Substitutions in a nanobody designed against ClpS

The target was the bacterial ATP-dependent Clp protease adapter protein ClpS: MPAPHTDTTRQQDRLEQHTPPPKQYGVFLINDDYTPMDFVVGILQDIFRLPEERAVAVMLQVHHEGKGLCGIYQKDIAETKSHQVHSRAKQAGHPLLSTVEEV

The starting nanobody, numbered sequentially along its chain like the target, was: EVQLVESGGGVVQPGGSLRLSCAASGFDSSILFMSWVRQAPGKGPEWVSSIWLKKGETMYADSVKGRFTISRDNSKNTLYLQMNSLRPEDTALYYCAKDFRRAAAFVRSSQGTLVTVSS

A model of the two together, with the target as the first chain:
């Protein structure tokens, strides 16, 4: 079993992955009873770059349906945005949670 | 600096109606929502209703849906709460706020208006 095949397979896999699209992940906000509505809208505008109307619509989806989709990204970006949500919520004293789910 | 003055409270029988008003001054364009909040004797604040000021979309707590209507008069900077089919459990001090929180450290910036629903 040649050891170069493992490295060659990874190189060929990277070259072949330039053809198929990368996996995508949704970042969601989870409803809670404590986080203010305007804070959620601010998060959606600042971190997810949503215009106000879409940010309010997502916040209402979170409120009515229990969770709402903020955006779809490659894995590393989705995880970074989820971390930014948790960091800002913690600084503001809110229990706002986000999740990252493959879509 | 936002200043809020509530009015329209009183004593009504079950099934009755009241219309609350909230006169607001000092608003700036960055305020997204206005809300009605109530506090029953010996209880914490309870969110009742909100309105998105820019587009007029409204939201209600489950306990008041279909009975209460939030609205505003853009020309007078006045927020309203029309309360119909009132029940004894609606008895509370009602006040308006520029945002809402349910069980958090909500800071009331106004005196409110008392609503008493009793036979």
């Amino acid at each position: 079993m040649p050891a170069p095949h493992t490295d060659t397979t990874r190189q060929q896999d990277r070259l072949e992955q330039h053809t198929p699209p990368p996996k995508q992940y949704g970042v969601f906000l989870i409803n809670d009873d404590y986080t203010p509505m305007d804070f959620v809208v601010g998060i959606l505008q600042d971190i997810f770059r949503l215009p106000e109307e879409r940010a309010v619509a997502v916040m209402l989806q979170v409120h009515h349906e229990g969770k709402g989709l903020c955006g779809i990204y490659q894995k590393d970006i989705a995880e970074t945005k989820s971390h930014q949500v948790h960091s800002r919520a913690k600084q503001a004293g809110h229990p706002l949670l986000s999740t990252v789910e493959e879509v | 600096e936002v200043q809020l003055v509530e009015s329209g409270g009183g004593v009504v029988q079950p099934g009755g109606s009241l219309r609350l008003s909230c006169a607001a001054s000092g608003f700036d364009s960055s305020i997204l929502f206005m809300s009605w909040v109530r506090q029953a004797p010996g209880k914490g604040p309870e969110w009742v209703s909100s309105i998105w000021l820019k587009k007029g979309e409204t939201m209600y707590a489950d306990s008041v849906k279909g009975r209460f209507t939030i609205s505003r008069d853009n020309s007078k900077n006045t927020l309203y709460l029309q309360m119909n089919s009132l029940r004894p459990e609606d008895t509370a001090l009602y006040y308006c706020a520029k945002d809402f929180r349910r069980a958090a450290a909500f800071v009331r910036s106004s005196q409110g208006t008392l609503v008493t629903v009793s036979s």

No binding was measured in this work, and every structure and outcome is a computed prediction.

The first candidate carried F33V/K55H/F100V/R101Y. In the starting nanobody, F33 of the first binding loop (CDR1) lay against target residues M37, D38, V41, V56 and M59, and K55 of CDR2 formed a salt bridge with target E53. In CDR3, F100 rested on target M37, while R101 grazed target Y34, P36 and H94. The result was a large predicted loss, and the candidate could not be placed on ClpS with confidence. Exchanging two phenylalanines for valines may have removed too much hydrophobic surface, although no single substitution could be blamed.

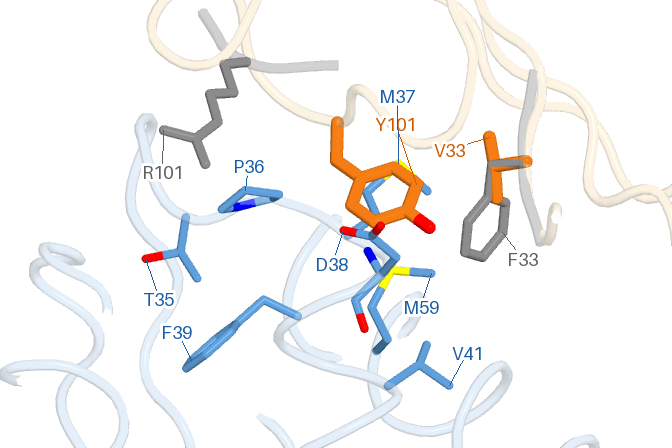
R101Y and F33V are laid onto the earlier pose near target P36, M37 and V41, with old side chains gray, new ones orange and target residues blue. Throughout, dashed lines are the polar contacts of just the one model drawn; the text goes by what most predictions agree on, which may be fewer bonds.

F33I/K55N/R101K, also made from the starting design, altered the same ring on the target's M37 patch, the lysine paired with target E53 and the arginine beside target Y34. It too gave a large predicted loss. No reliable binding mode emerged, so there were no new contacts to inspect. Isoleucine preserved hydrophobicity and lysine preserved charge, but neither reproduced the flat group it replaced, which may have mattered.

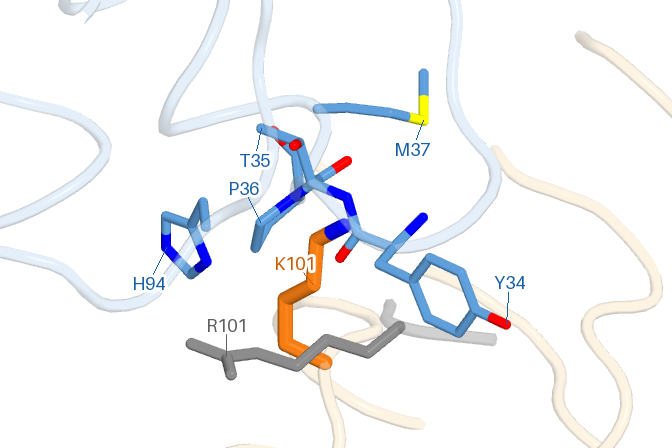
R101K is superimposed on the earlier pose beside target Y34, P36 and H94.

The next candidate combined W52Y/T58A/A103G. W52 in CDR2 had hydrogen-bonded to target E52 and lain against target E52, E53 and V56; T58, just beyond it, had no steady contact; and A103 in CDR3 had rested on target Y34. A predicted gain made this the working design. Y52 kept the hydrogen bond and the contact with target V56, A58 found no partner, and G103 only brushed target Y34. Tyrosine may have supplied a donor and a ring in a better-fitting size, but the shorter list of contacts did not explain the gain.

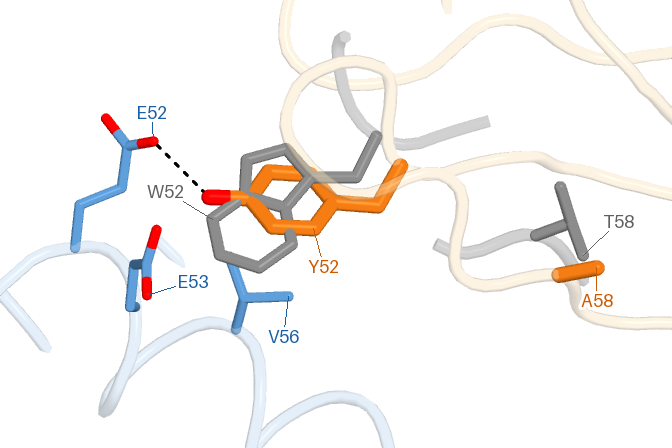
W52Y and T58A are shown with target E52, E53 and V56.

S29D/Y52R/E57L/G103P touched all three loops. S29 had no stable partner, Y52 engaged target E52 and V56, E57 skimmed target V56 and L60, and G103 lay lightly against target Y34. The predicted loss was large, with no dependable placement of the nanobody. Arginine might seem a natural partner for target E52, yet it lacked the ring that had covered target V56. Proline could also have denied CDR3 a backbone shape available to glycine.

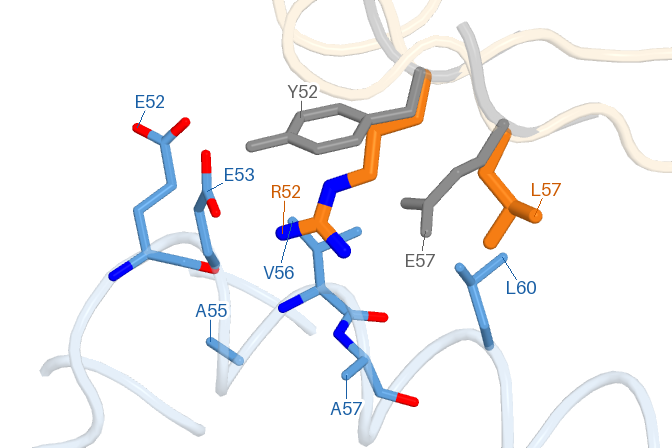
Y52R and E57L are overlaid on the earlier pose near target E52, V56 and L60.

F100V was then tried alone, at a CDR3 position that no longer touched the target steadily in the working design. Predicted binding was essentially unchanged, and the substitution was not kept. Valine made no steady contact either, suggesting that the ring was dispensable in this background.

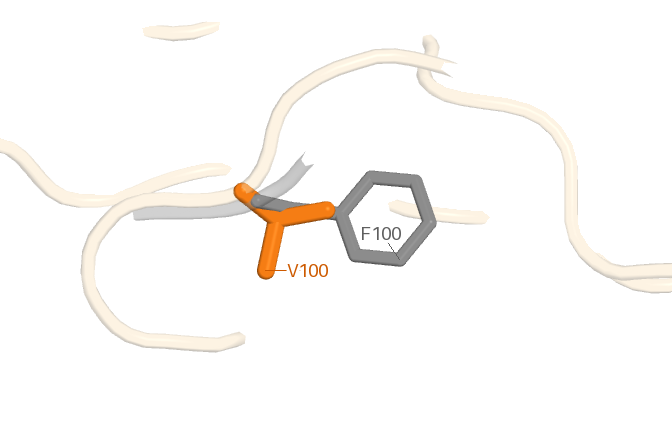
F100V is shown with no target residue near enough to be drawn.

D28T/F100V/A104G/V107P changed one residue in CDR1 and three in CDR3, none of which had a lasting contact with ClpS. This produced a large predicted gain, and all four substitutions entered the working design. V100 now grazed target M37 and G104 grazed target D33 and Y34, while T28 and P107 had no steady partners. The unchanged R101 gained a hydrogen bond to the backbone of target T35 and stopped resting on target P36, and R102 lost a backbone hydrogen bond with target D33. A flexible glycine and a restrictive proline may together have reshaped CDR3, though the individual contributions were not separated.

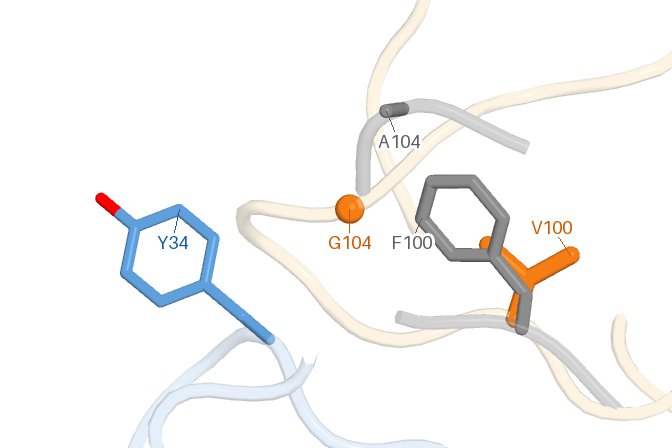
F100V and A104G are shown beside target Y34.

In F33Y/S50Y/E57R/R102K, the residues replaced were F33 on the hydrophobic patch, S50 at the edge of CDR2 just reaching target M37, E57 against target L60, and R102 in a salt bridge with target D33. A large predicted loss followed, and the complex could not be modelled convincingly. An added hydroxyl at position 33 and a much bulkier residue at 50 may have crowded target M37, although the two charged substitutions could also have contributed.

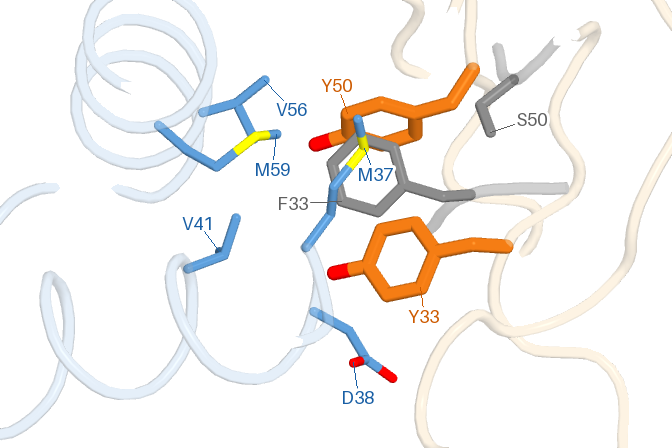
F33Y and S50Y are shown with target M37, D38, V41, V56 and M59.

P107G replaced the proline near the end of CDR3, which had no steady contact with the target. The candidate showed a large predicted loss. Glycine was likewise without a partner, but R101 ceased to lie against target D33, and framework residue W47 came to rest on target H63. Proline restricts the backbone whereas glycine frees it, so P107 probably helped indirectly by holding the loop in shape.

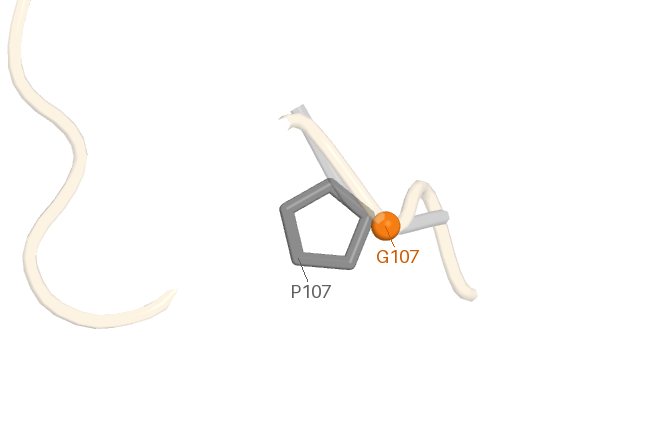
P107G is shown without target residues, none being close enough to draw.

F33I, on its own, exchanged the ring that spanned target M37, D38, V41, V56 and M59 for a branched aliphatic side chain. This was enough for a large predicted loss and left no trustworthy model of the complex. Hydrophobicity alone was apparently insufficient, and the patch seemed to require the reach and flat face of phenylalanine. The same substitution could have accounted for the earlier loss with F33I/K55N/R101K.

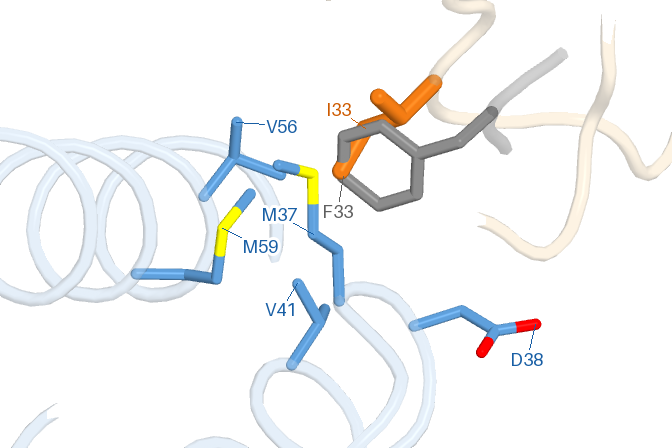
F33I is shown against target M37, D38, V41, V56 and M59.

R101N shortened a CDR3 residue that by now hydrogen-bonded to target N31 and to the backbone of target D32 and T35, while lying along target D33, Y34 and M37. The outcome was a large predicted loss. N101 engaged only target Y34, through packing and a hydrogen bond to its backbone. Nearby, D99 lost its packing on target P36 and M37 and its hydrogen bond to the latter's backbone. New contacts of L32 with target E52 and W47 with target M37 did not compensate. Asparagine presumably lacked the length and multiple donors needed to span this acidic target loop.

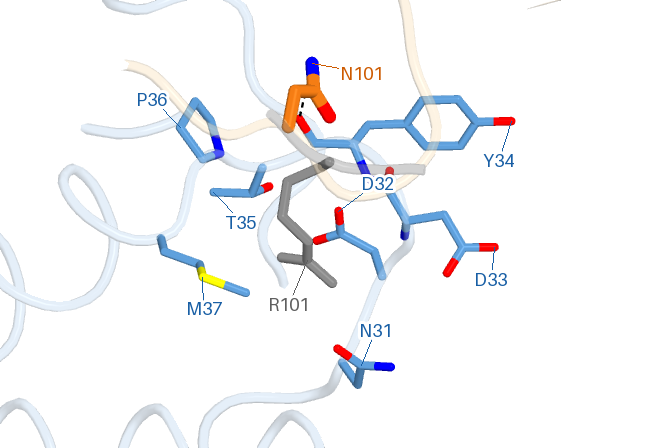
R101N is shown along target residues N31 to M37.

Before L32Y/Y52F/K54V/G104Y, L32 in CDR1 touched target V41, Y52 bonded to target E52 and covered target V56, K54 formed a salt bridge with target E52, and G104 brushed target D33 and Y34. The combination brought a large predicted loss, and the nanobody shifted. Y32 took over the hydrogen bond to target E52 and the contacts with target D38, V41 and V56 that F33 gave up. F52 moved onto target M37, M59, L60 and H63, V54 grazed target V56, Y104 lay on target Y34, and E57 bonded to target H64. These new contacts seemingly could not make up for displacing F33 and removing both CDR2 links to target E52.

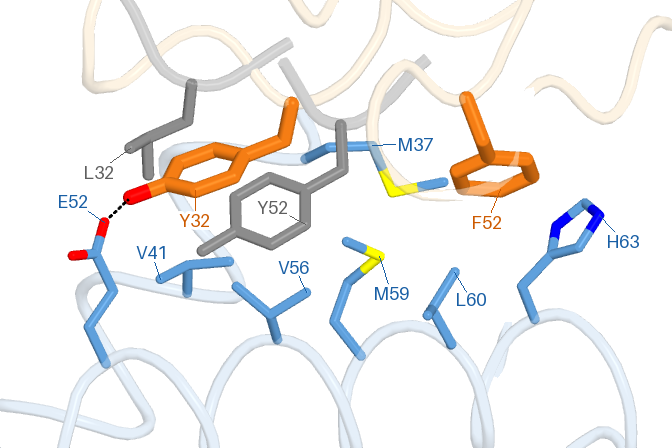
L32Y and Y52F are shown among target M37, V41, E52, V56, M59, L60 and H63.

Y52F alone removed just the hydroxyl from the tyrosine that engaged target E52 and V56. Again the predicted loss was large, and no binding mode could be assigned with confidence. Tryptophan and tyrosine had both served at this position, and each pairs a ring with a hydrogen-bond donor. Phenylalanine offered only the ring, which pointed to the bond with target E52 as important.

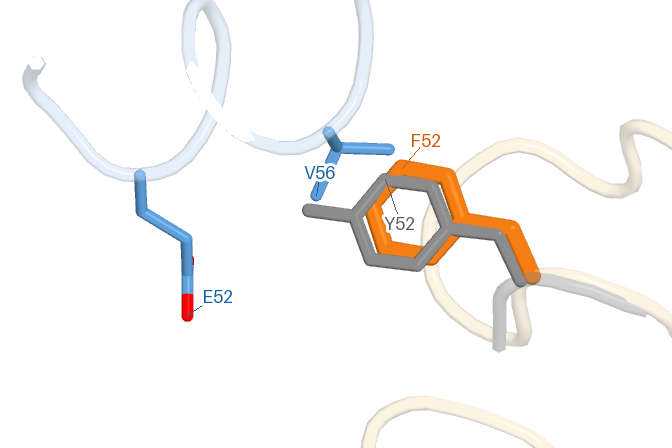
Y52F is shown next to target E52 and V56.

F33S/R101F/G103M replaced the ring on the hydrophobic patch, the arginine spanning target N31 to M37, and a glycine that now shared a backbone hydrogen bond with target D33. It incurred a large predicted loss, with the nanobody's position left uncertain. Serine could cover little of the patch and phenylalanine could make none of arginine's side-chain hydrogen bonds, so two anchors were probably weakened at once.

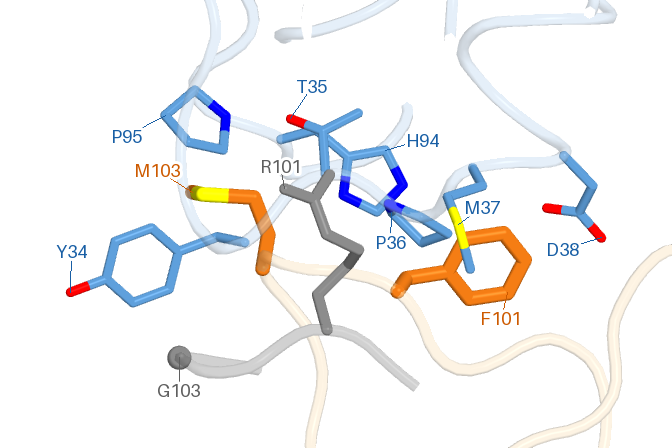
R101F and G103M are laid onto the earlier pose near target Y34, P36, M37 and H94.

T28D/A58T/G104A restored three starting residues. T28 and A58 had no steady contacts, and G104 only skimmed target D33 and Y34. Reverting them caused a large predicted loss. D28 and A104 had no lasting partners and T58 scarcely reached target H64, but the nanobody moved. W47 met target H63, D99 lost its packing on target M37 and its hydrogen bond to the backbone of target D38, and R101 lost its bond to the backbone of target D32. At least one of these peripheral positions therefore seemed to influence how CDR3 was seated.

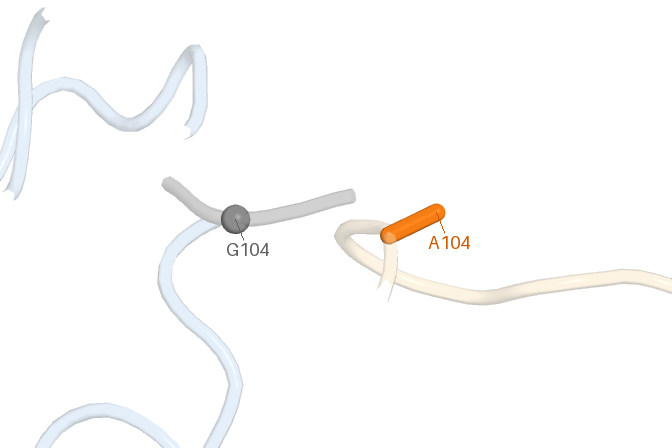
G104A is shown with the earlier binder laid onto the new pose and no target residue within drawing range.

Y52R/K54H/D99Y/R101T changed both CDR2 partners of target E52, along with the arginine on the target loop and its neighbor D99. That aspartate lay against target P36, M37 and D38 and hydrogen-bonded to the backbone of the latter two, despite the like charge of target D38. A large predicted loss resulted, without a credible complex. The likely cause was the removal of polar anchors from two loops together, leaving the role of D99 itself unresolved.

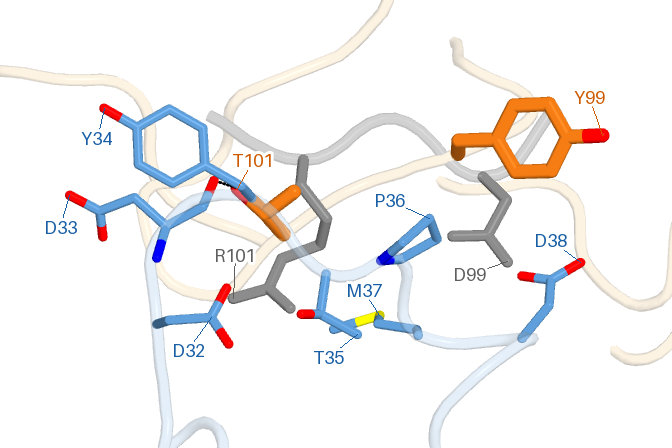
R101T and D99Y are shown along target residues D32 to D38.

Y52R/E57L/G103P repeated an earlier combination without S29D. Here Y52 engaged target E52 and V56, E57 rested on target L60, and G103 bonded to the backbone of target D33. The predicted loss was once more large, and placement on the target was again unreliable. These three substitutions were thus damaging without S29D, plausibly because the aromatic donor was gone and proline, which has no amide hydrogen, fitted poorly where two backbones met.

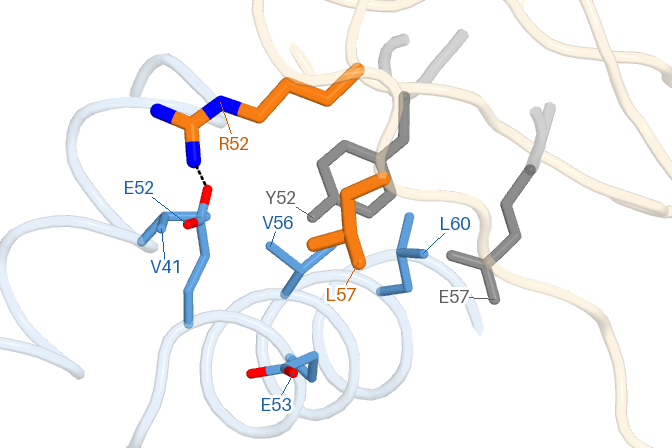
Y52R and E57L are shown near target V41, E52, E53, V56 and L60.

K55G removed a CDR2 side chain that lay against target E53 and formed a salt bridge with it. The candidate gave a predicted gain and became the working design. G55 had no steady contact, so the contacts offered no explanation. Exposed salt bridges often contribute little, and glycine may have eased the turn of the loop bearing Y52 and K54.

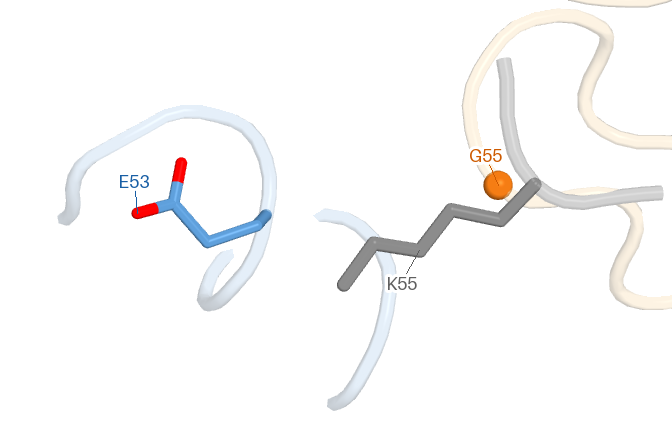
K55G is shown beside target E53.

I31T/A58T/V100F/A105P involved two residues without steady partners, I31 in CDR1 and A105 in CDR3, as well as A58 and V100, which grazed target H64 and M37 respectively. The set led to a large predicted loss. T31 and T58 had no lasting contacts, F100 brushed target M37, and P105 brushed target Y34. Elsewhere, S50 left target M37, the nanobody's M59 left target H63, and R102 lost its salt bridge with target D33. The harm appeared indirect and could not be assigned to one substitution.

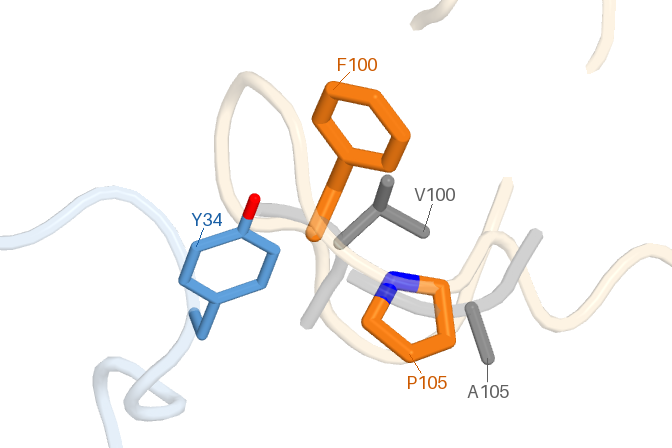
V100F and A105P are shown near target Y34.

The best design overall carried D28T/W52Y/K55G/T58A/F100V/A103G/A104G/V107P, with a confidently modelled interface and a large predicted gain over the start. Its sequence was: EVQLVESGGGVVQPGGSLRLSCAASGFTSSILFMSWVRQAPGKGPEWVSSIYLKGGEAMYADSVKGRFTISRDNSKNTLYLQMNSLRPEDTALYYCAKDVRRGGAFPRSSQGTLVTVSS

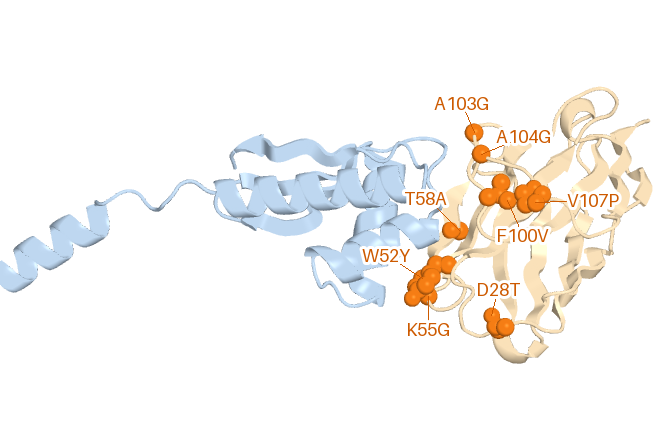
The whole final complex is shown with ClpS pale blue, the nanobody pale orange and side chains that differ from the start as orange spheres.

The predictions favored a binder with three anchors. The first was phenylalanine at 33, covering the helical patch of target M37, D38, V41, V56 and M59, with the nanobody's L32, S50, E57 and M59 extending the packing. The second was an aromatic hydrogen-bond donor at 52, tyrosine in the best design, directed at target E52 and accompanied by a salt bridge from K54. The third was arginine at 101, long enough to bond to target N31 and the backbone of target D32 and T35. Around it, D99 and G103 bonded to the target backbone, while K98 and R102 paired with target D38 and D33 respectively.

Outside these anchors, the predictions favored residues that probably governed loop shape: proline at 107, glycine at 55 and, as parts of combinations, small residues at 58, 103 and 104. They disfavored replacing the ring at 33 with a branched side chain, deleting the donor at 52, shortening the arginine at 101 and loosening the backbone at 107. Combinations that introduced tyrosine at 32 or 50 also fared poorly, suggesting that added bulk around the hydrophobic patch was best avoided.